# Walking through a minibinder for a uracil DNA glycosylase superfamily protein

The starting design is a 63-residue helical minibinder that rests its N-terminal loop and first and third helices against a uracil DNA glycosylase superfamily protein from Bacillota. All structures and binding effects here are computed predictions, not measurements.

Target sequence: MIKPLPKILPEDIPPHVVLDCQKCELSFHGTRVIWGEGNPSSPVFVILDNPGARENKFGEPFLCGTRETLQLAAYEAGIQPGQLYVSYILKCRPIRSYDKHKARMQCLGYLWEQIDMMQPKIVMTLGNVATQYYFRDPSAEVKNLRGKIHKDNLLSIVVSYHPLAVRRRPNLKKYFLEDWRLVALQL

Starting binder: DIYARNPEARAEFLAEFIASFDPEFAPRLREILADGDLSNSEKYRAAGRVSRAQREAEARRRR

Predicted complex (target, then binder):
């Protein structure tokens, strides 16, 4: 039995009209829309703040540290690649200064479309931004909300640190793994 | 209860979210989000359907 290794998950196809989205100022950043990646039928819907880089400096696809780190923890907890769908509060990667709250509010409706269409069993929010916008609570903090399963009708929600925070602060890795194990328990 | 925390800031967040929609769709959003018979997840899924309807209406106008 072979444990999965981190890999580039297939990008999901956005609704056609979303490809040319001009709802927020990020449309002028020149970065493409990333609707999501992984299996659209997955029970686990992972939410990050925005897409990271998809290509290296030579234009070649690569797996950024955020996606590598989240996949390592998920697979360690026993979750399979086909059980993950990853998406974002913002669907476009910001590459310069912008009005963050305005852009996030303008883009947030797409996230609720995805949740309605996909009907995941578990939502996992990673980092303060994803957590605040998912729960509509600007005071929400990962440190106070992680380590437990939040119930909302039939939906389970787990909160954990952003993968970049885990990479910068290795002492958070044990908490990150614990939270992914909570996700696995809900499968 | 995570949804019970900070009710004033949450209400302001919701007002801003509703305001981000075209005026044609904002009233339906407001009704959904105020419906005491819906759970928070049910409200979000219904709001997702309003977002889709708005996107589809925009697509028709661009033809």
């Amino acid at each position: 039995m072979i444990k999965p290794l981190p890999k580039i998950l297939p990008e999901d196809i956005p609704p056609h009209v979303v490809l040319d989205c001009q709802k927020c100022e990020l449309s002028f950043h020149g970065t493409r829309v990333i609707w999501g990646e992984g299996n659209p039928s997955s029970p686990v819907f992972v939410i990050l703040d925005n897409p990271g880089a998809r290509e290296n400096k030579f234009g070649e696809p690569f797996l950024c540290g955020t996606r590598e780190t989240l996949q390592l923890a998920a697979y360690e907890a026993g979750i399979q690649p086909g059980q993950l769908y990853v998406s974002y509060i913002l669907k476009c990667r910001p590459i310069r200064s912008y009005d963050k709250h305005k852009a996030r509010m303008q883009c947030l409706g797409y996230l609720w479309e995805q949740i309605d269409m996909m009907q995941p069993k578990i939502v996992m929010t990673l980092g303060n931004v994803a957590t605040q916008y998912y729960f509509r609570d600007p005071s929400a903090e990962v440190k106070n909300l992680r380590g437990k399963i939040h119930k909302d009708n039939l939906l389970s929600i787990v909160v954990s640190y952003h993968p970049l925070a885990v990479r910068r602060r290795p002492n958070l890795k044990k908490y990150f793994l614990e939270d992914w194990r909570l996700v696995a328990l809900q499968l | 209860d995570i949804y019970a925390r900070n009710p004033e800031a949450r209400a302001e967040f919701l007002a801003e979210f509703i305001a981000s929609f075209d005026p044609e769709f904002a009233p339906r959003l407001r009704e959904i989000l105020a419906d005491g018979d819906l759970s928070n997840s049910e409200k979000y899924r219904a709001a997702g359907r309003v977002s889709r309807a708005q996107r589809e209406a925009e697509a028709r106008r661009r033809r």

In the binder's loop, Ile2 and Tyr3 lie against target Phe135. Helix 1 lays Phe13 and Phe17 across target Met105 and Leu108. Helix 3 sets Tyr44 against target Trp112 and Arg136, then runs several arginines past the target's acidic Glu113 and Asp116. Each mutant is made from the best design so far and compared with it.

## R52I

Binder Arg52, in helix 3, leans on target Glu113. With R52I, predicted binding persists essentially unchanged. Isoleucine touches the same glutamate, suggesting that this contact needs no positive charge. The starting design stays.

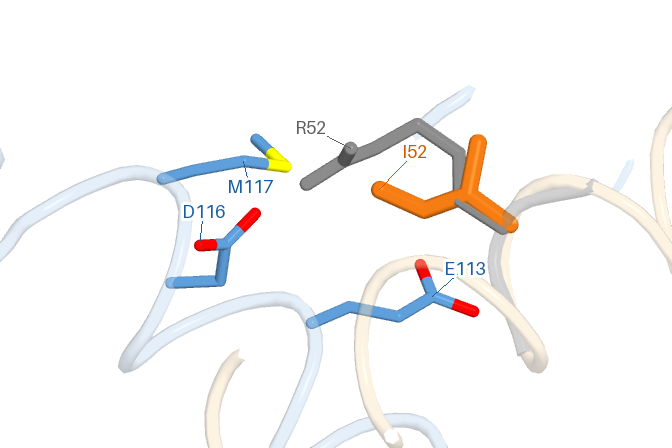
R52I beside target Glu113, Asp116 and Met117, with the old side chain gray, the new one orange and target residues blue. Each close-up shows one of several predicted models, with close polar atoms joined by dashes; only those that persist from model to model count as bonds in the text.

## R49H

Binder Arg49, a turn earlier, forms a salt bridge with target Asp116. With R49H in place, predicted binding falls. Histidine, shorter and mostly uncharged, scarcely reaches the aspartate, so the lost ion pair is the likely cost. Arg49 is kept.

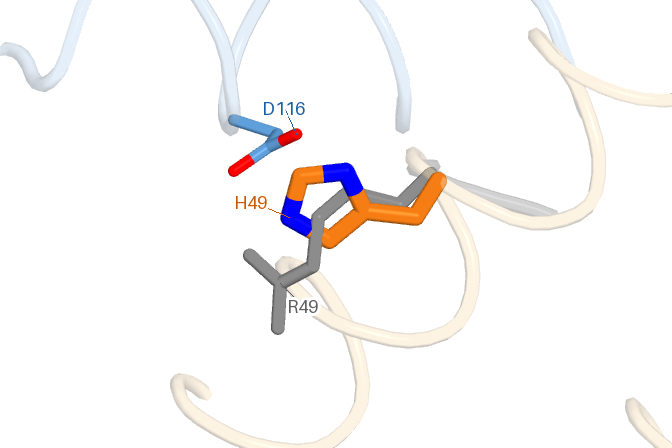
R49H with target Asp116.

## N40E

Binder Asn40, early in helix 3, hydrogen-bonds to target Arg136. I'd call N40E neutral for predicted binding. Glutamate gains a salt bridge to Arg136 and a backbone hydrogen bond to target Asp152, but the cost of stripping water from the charges may offset them. Asn40 stays.

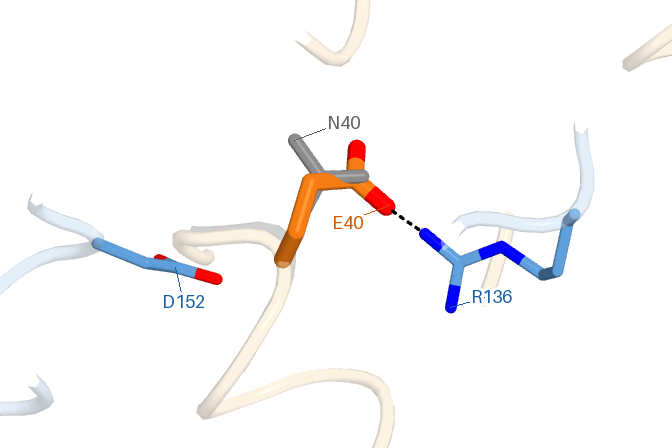
N40E with target Arg136 and Asp152.

## F17W

Binder Phe17, in helix 1, covers target Met105, Leu108, Gly109 and Trp112. The F17W mutant is predicted to bind much like the best design so far. Tryptophan trades Gly109 for target Arg136 and keeps the rest, so the patch apparently accepts a larger ring without rewarding it. Phe17 remains.

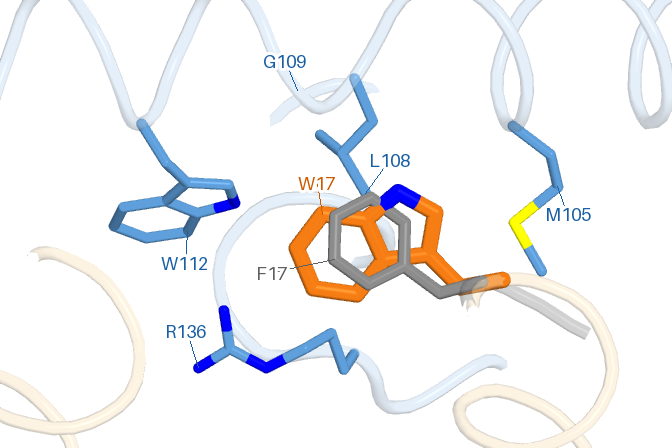
F17W among target Met105, Leu108, Gly109, Trp112 and Arg136.

## R5W

Binder Arg5, in the N-terminal loop, pairs with target Asp137. With R5W, modelled binding deteriorates. Tryptophan only grazes target Asp137 and Ser139, and binder Ile2 loses touch with target His150. The missing salt bridge and disturbed loop packing may both contribute, and Arg5 stays.

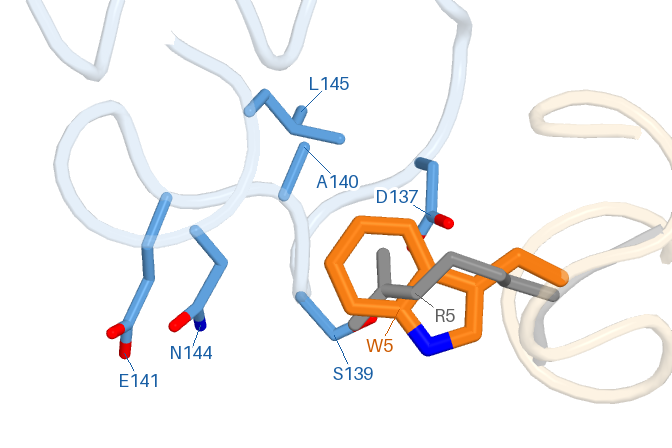
R5W near target Asp137, Ser139 and Leu145.

## R45K/G48D

In helix 3, binder Arg45 rests on target Asp116 and Gln119, while Gly48 just brushes target Trp112 and Glu113. With R45K/G48D in place, predicted binding falls. The binder shifts: Lys45 meets Glu113, Asp48 forms a salt bridge with target Lys23, and binder Phe13 leaves target Leu108. A new carboxylate may fit poorly beside this acidic surface, though the two substitutions cannot be judged separately. Neither is kept.

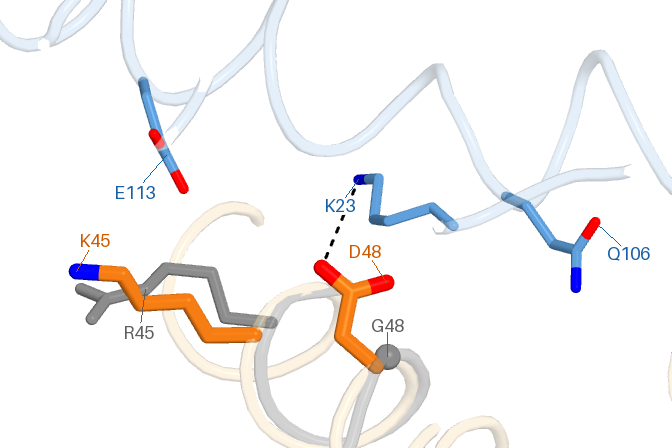
R45K/G48D with target Lys23, Gln106 and Glu113, the old binder overlaid on the new pose.

## I2V/Y3F

In the binder's loop, Ile2 touches target Phe135, Leu145 and His150, while Tyr3 contacts Phe135 and hydrogen-bonds to target Asp152. I'd call I2V/Y3F a predicted winner. Valine keeps isoleucine's partners. Phenylalanine gives up the hydrogen bond, stays against Phe135 and Asp152, and also reaches target Ile157. Slightly smaller, nonpolar side chains may settle better into this largely hydrophobic patch, but neither can be credited alone. Both are carried forward.

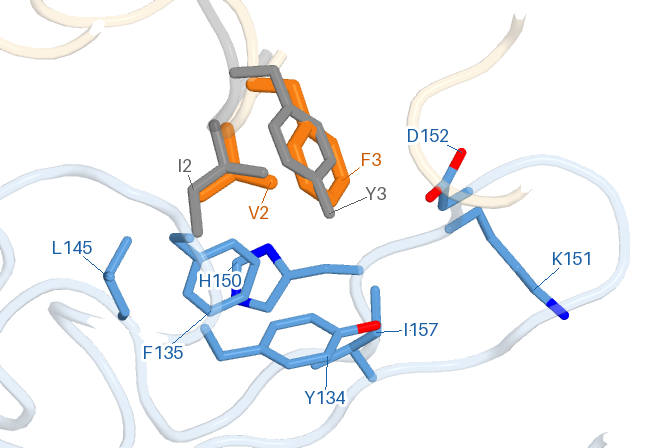
I2V/Y3F against target Phe135, Leu145, His150, Asp152 and Ile157.

## Y44N

Binder Tyr44, in helix 3, now lies against target Trp112, Tyr134 and Arg136 and hydrogen-bonds to the Tyr134 backbone. The Y44N mutant is predicted to be a stronger binder than the best design so far. Asparagine still touches Trp112 and hydrogen-bonds to Arg136, while binder Ser41 settles against target Asp152. A compact polar group may let the helix seat more comfortably than a bulky ring does. Y44N joins I2V/Y3F.

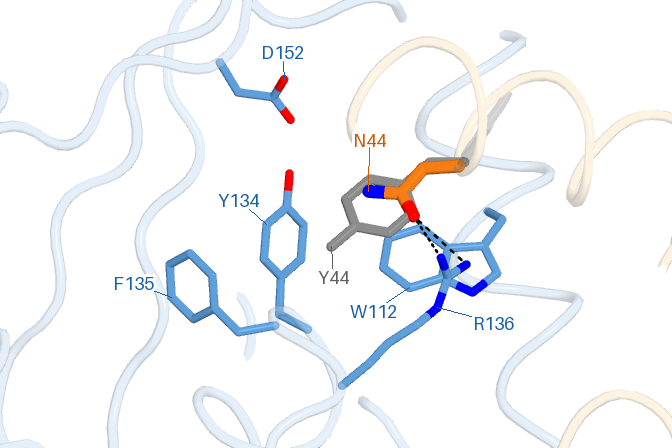
Y44N with target Trp112, Tyr134, Arg136 and Asp152.

## A9D/F17R

In helix 1, binder Ala9 touches target Pro138, and Phe17 covers target Met105, Leu108, Gly109 and Trp112. With A9D/F17R, predicted binding deteriorates sharply. Aspartate still meets Pro138, but arginine retains only Met105, and binder Phe13 loses Leu108. Placing charges on nonpolar surfaces is the probable cause, although each substitution's share is unknown. Both are dropped.

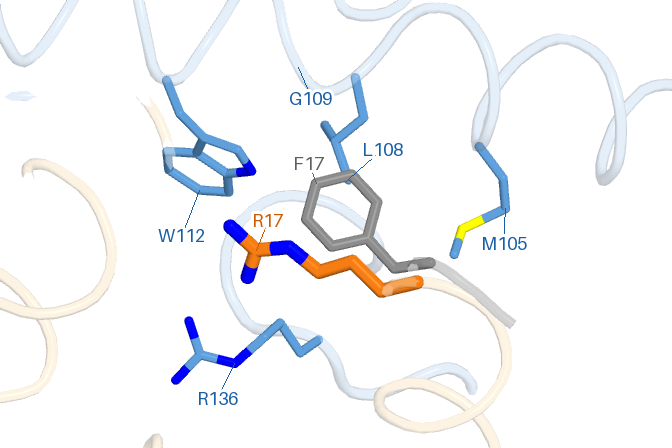
F17R with target Met105, Leu108, Gly109 and Trp112.

## A53E/R55V

In helix 3, binder Ala53 has no lasting target contact, while Arg55 lies on target Pro15 and Val17 and pairs with target Glu113. With A53E/R55V in place, computed binding stays level. Glu53 also finds no steady partner. Val55 nestles against target Val17, Val18 and Tyr110, so nonpolar contact may make up for the lost salt bridge. The pair is not adopted.

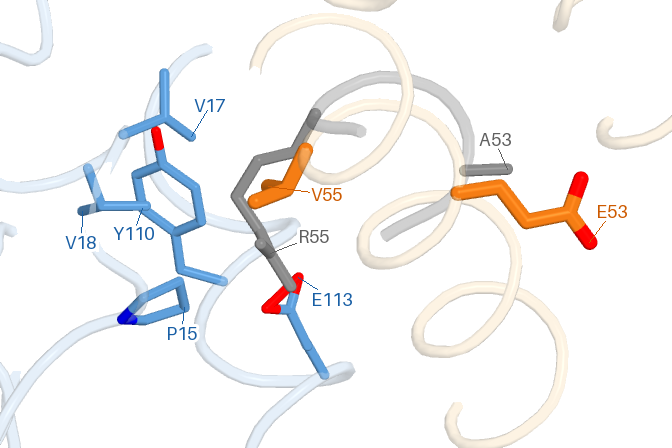
A53E/R55V with target Pro15, Val17, Val18, Tyr110 and Glu113.

## F3M/F13D

Binder Phe3, in the loop, contacts target Phe135, Asp152 and Ile157, and Phe13, in helix 1, sits among target Met105, Leu108, Tyr133 and Arg136. I'd call F3M/F13D a predicted loser. Methionine keeps only Phe135, aspartate hardly meets the target, and binder Arg5, Asn6 and Ala9 lose contacts too. Removing both rings probably loosens this end of the interface, with the blame impossible to divide. Both phenylalanines stay.

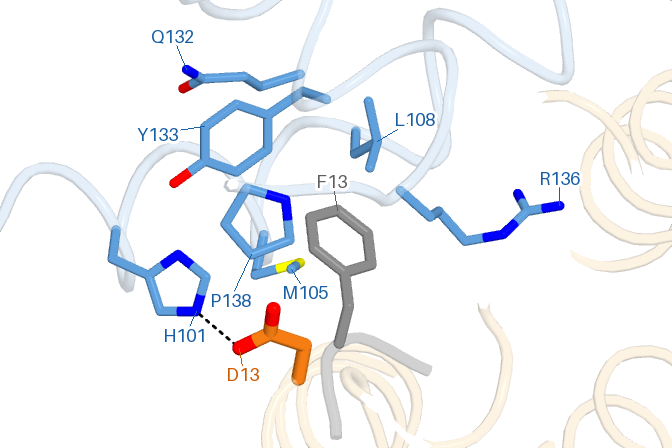
F13D among target His101, Met105, Leu108, Tyr133 and Arg136.

## R52P

Binder Arg52 now touches target Glu113 and hydrogen-bonds to it through the binder's backbone. The R52P mutant is predicted to be a far weaker binder than the best design so far. No reliable bound arrangement emerges, so there are no new contacts to read. Proline lacks a backbone amide hydrogen and plausibly disrupts helix 3, which would explain why it fails where isoleucine is tolerated. Arg52 is retained.

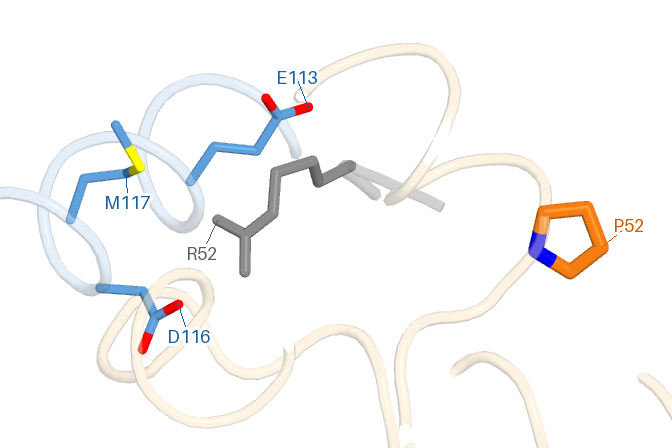
R52P overlaid on the earlier design's pose, beside target Glu113, Asp116 and Met117.

## F17H/A59S

Binder Phe17 covers the target patch around Leu108 and Trp112, and binder Ala59, late in helix 3, touches target Val17. With F17H/A59S, predicted binding is about unchanged. Histidine keeps target Met105 and Leu108 and hydrogen-bonds to Trp112, while serine only skims Val17. A flat, mostly neutral ring may be enough at binder position 17. Neither substitution is carried forward.

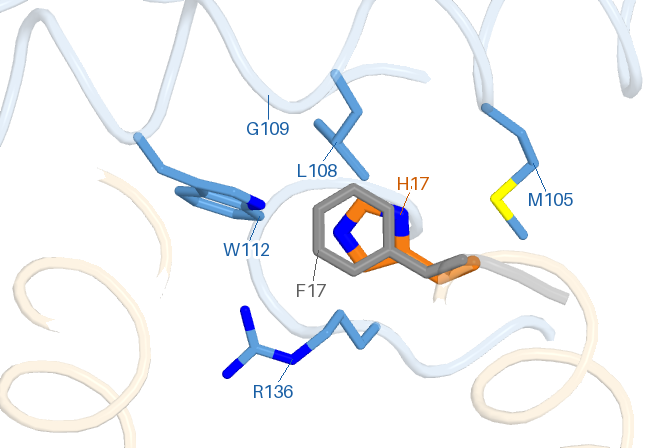
F17H with target Met105, Leu108 and Trp112.

## S51F

Binder Ser51, in helix 3, hydrogen-bonds to target Glu113 and the backbone of target Gly109. With S51F in place, modelled binding stays level. The ring lies against target Lys23, Gly109 and Tyr110, perhaps balancing the loss of serine's hydrogen bonds and of some loop contacts, including binder Arg5's salt bridge. Ser51 stays.

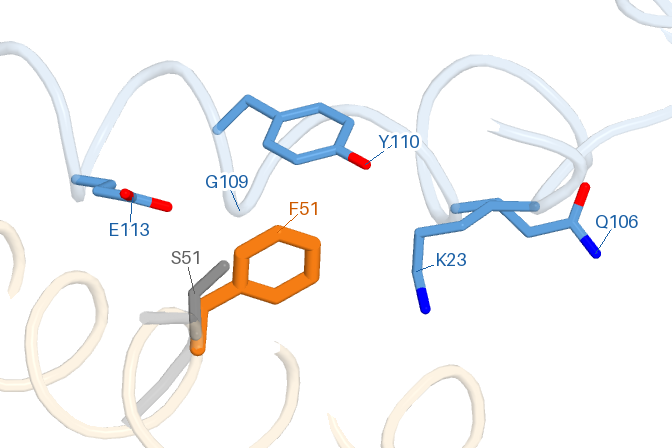
S51F with target Lys23, Gly109, Tyr110 and Glu113.

## R52I on the I2V/Y3F/Y44N background

Binder Arg52, with its contact and backbone hydrogen bond to target Glu113, again becomes isoleucine. I'd call R52I neutral for predicted binding here too. Isoleucine stays against Glu113 without the hydrogen bond, suggesting that an intact helix matters more here than charge. It is not kept.

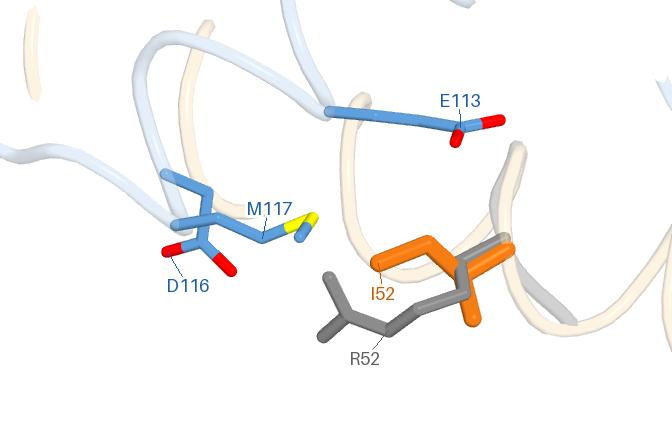
R52I with target Glu113, Asp116 and Met117.

## R10F

Binder Arg10, in helix 1, hydrogen-bonds to the backbone of target Phe135. The R10F mutant is computed to bind about as well as the best design so far. Phenylalanine rests against target Arg136 instead, apparently an even trade of a hydrogen bond for packing. Arg10 remains.

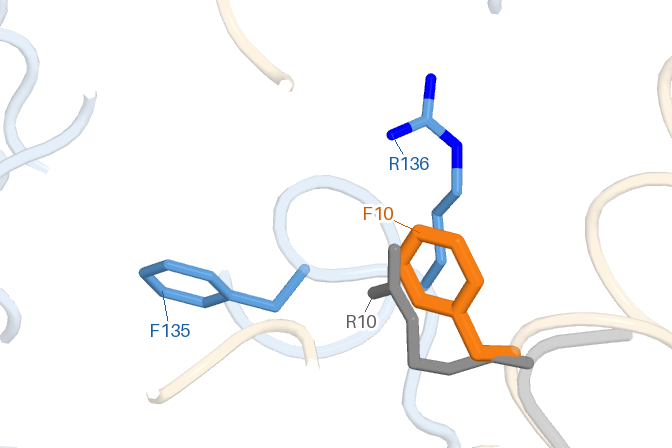
R10F with target Phe135 and Arg136.

## E16M

Binder Glu16, in helix 1, hydrogen-bonds to target His101. With E16M, predicted binding holds steady. Methionine stretches along target His101, Lys102 and Met105, where its flexible nonpolar chain may compensate for the lost bond. Glu16 stays.

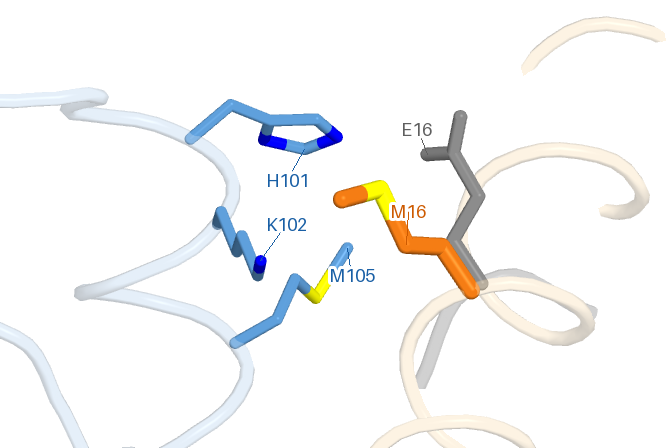
E16M with target His101, Lys102 and Met105.

## R63Q

Binder Arg63, at the C-terminus, makes no persistent contact with the target. With R63Q in place, predicted binding stays level. Glutamine is equally unengaged, as expected outside the interface, and is not adopted.

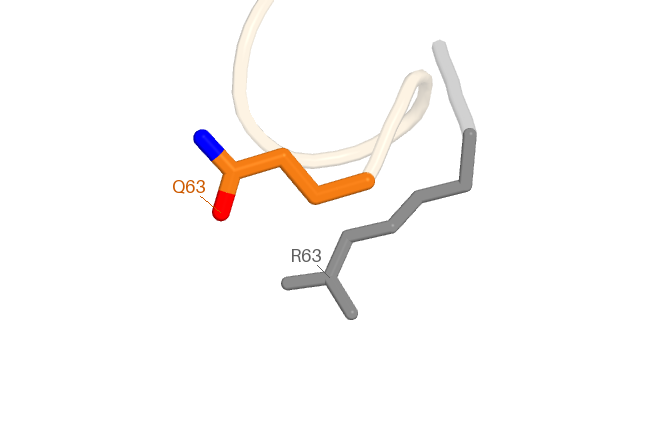
R63Q, with the old binder overlaid on the new pose and no target residue near enough to draw.

## The resulting design

The best design overall is I2V/Y3F/Y44N. It is predicted to bind better than the starting design, and its interface is modelled with confidence.

Final binder: DVFARNPEARAEFLAEFIASFDPEFAPRLREILADGDLSNSEKNRAAGRVSRAQREAEARRRR

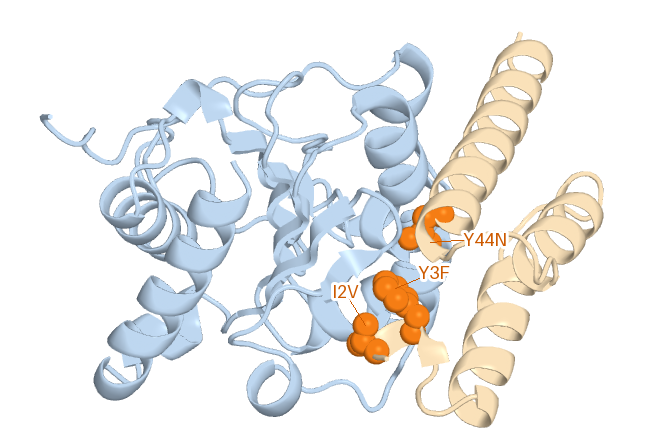
The final complex, with the target pale blue, the binder pale orange and the I2V/Y3F/Y44N side chains as orange spheres.

## What this target wants from a binder

The predictions favor nonpolar cover for two target patches. Binder Val2 and Phe3, tested together, suit the surface around target Phe135, Leu145 and Ile157. Rings at binder positions 13 and 17 suit target Met105 and Leu108, with tryptophan or histidine also tolerated at 17. Beside target Trp112 and Arg136, a small hydrogen-bonding asparagine is favored over tyrosine at binder position 44.

Along the target's acidic helix, the predictions favor a long, positive side chain at binder position 49 to reach Asp116. Binder positions 10, 16, 40, 51, 52 and 55 accept other chemistry without gain, so a new contact alone does not promise better predicted binding.

The changes to avoid are proline at binder position 52, tryptophan at 5, histidine at 49, the R45K/G48D pair, and combinations that replace the helix 1 rings at 13 or 17 with charged side chains.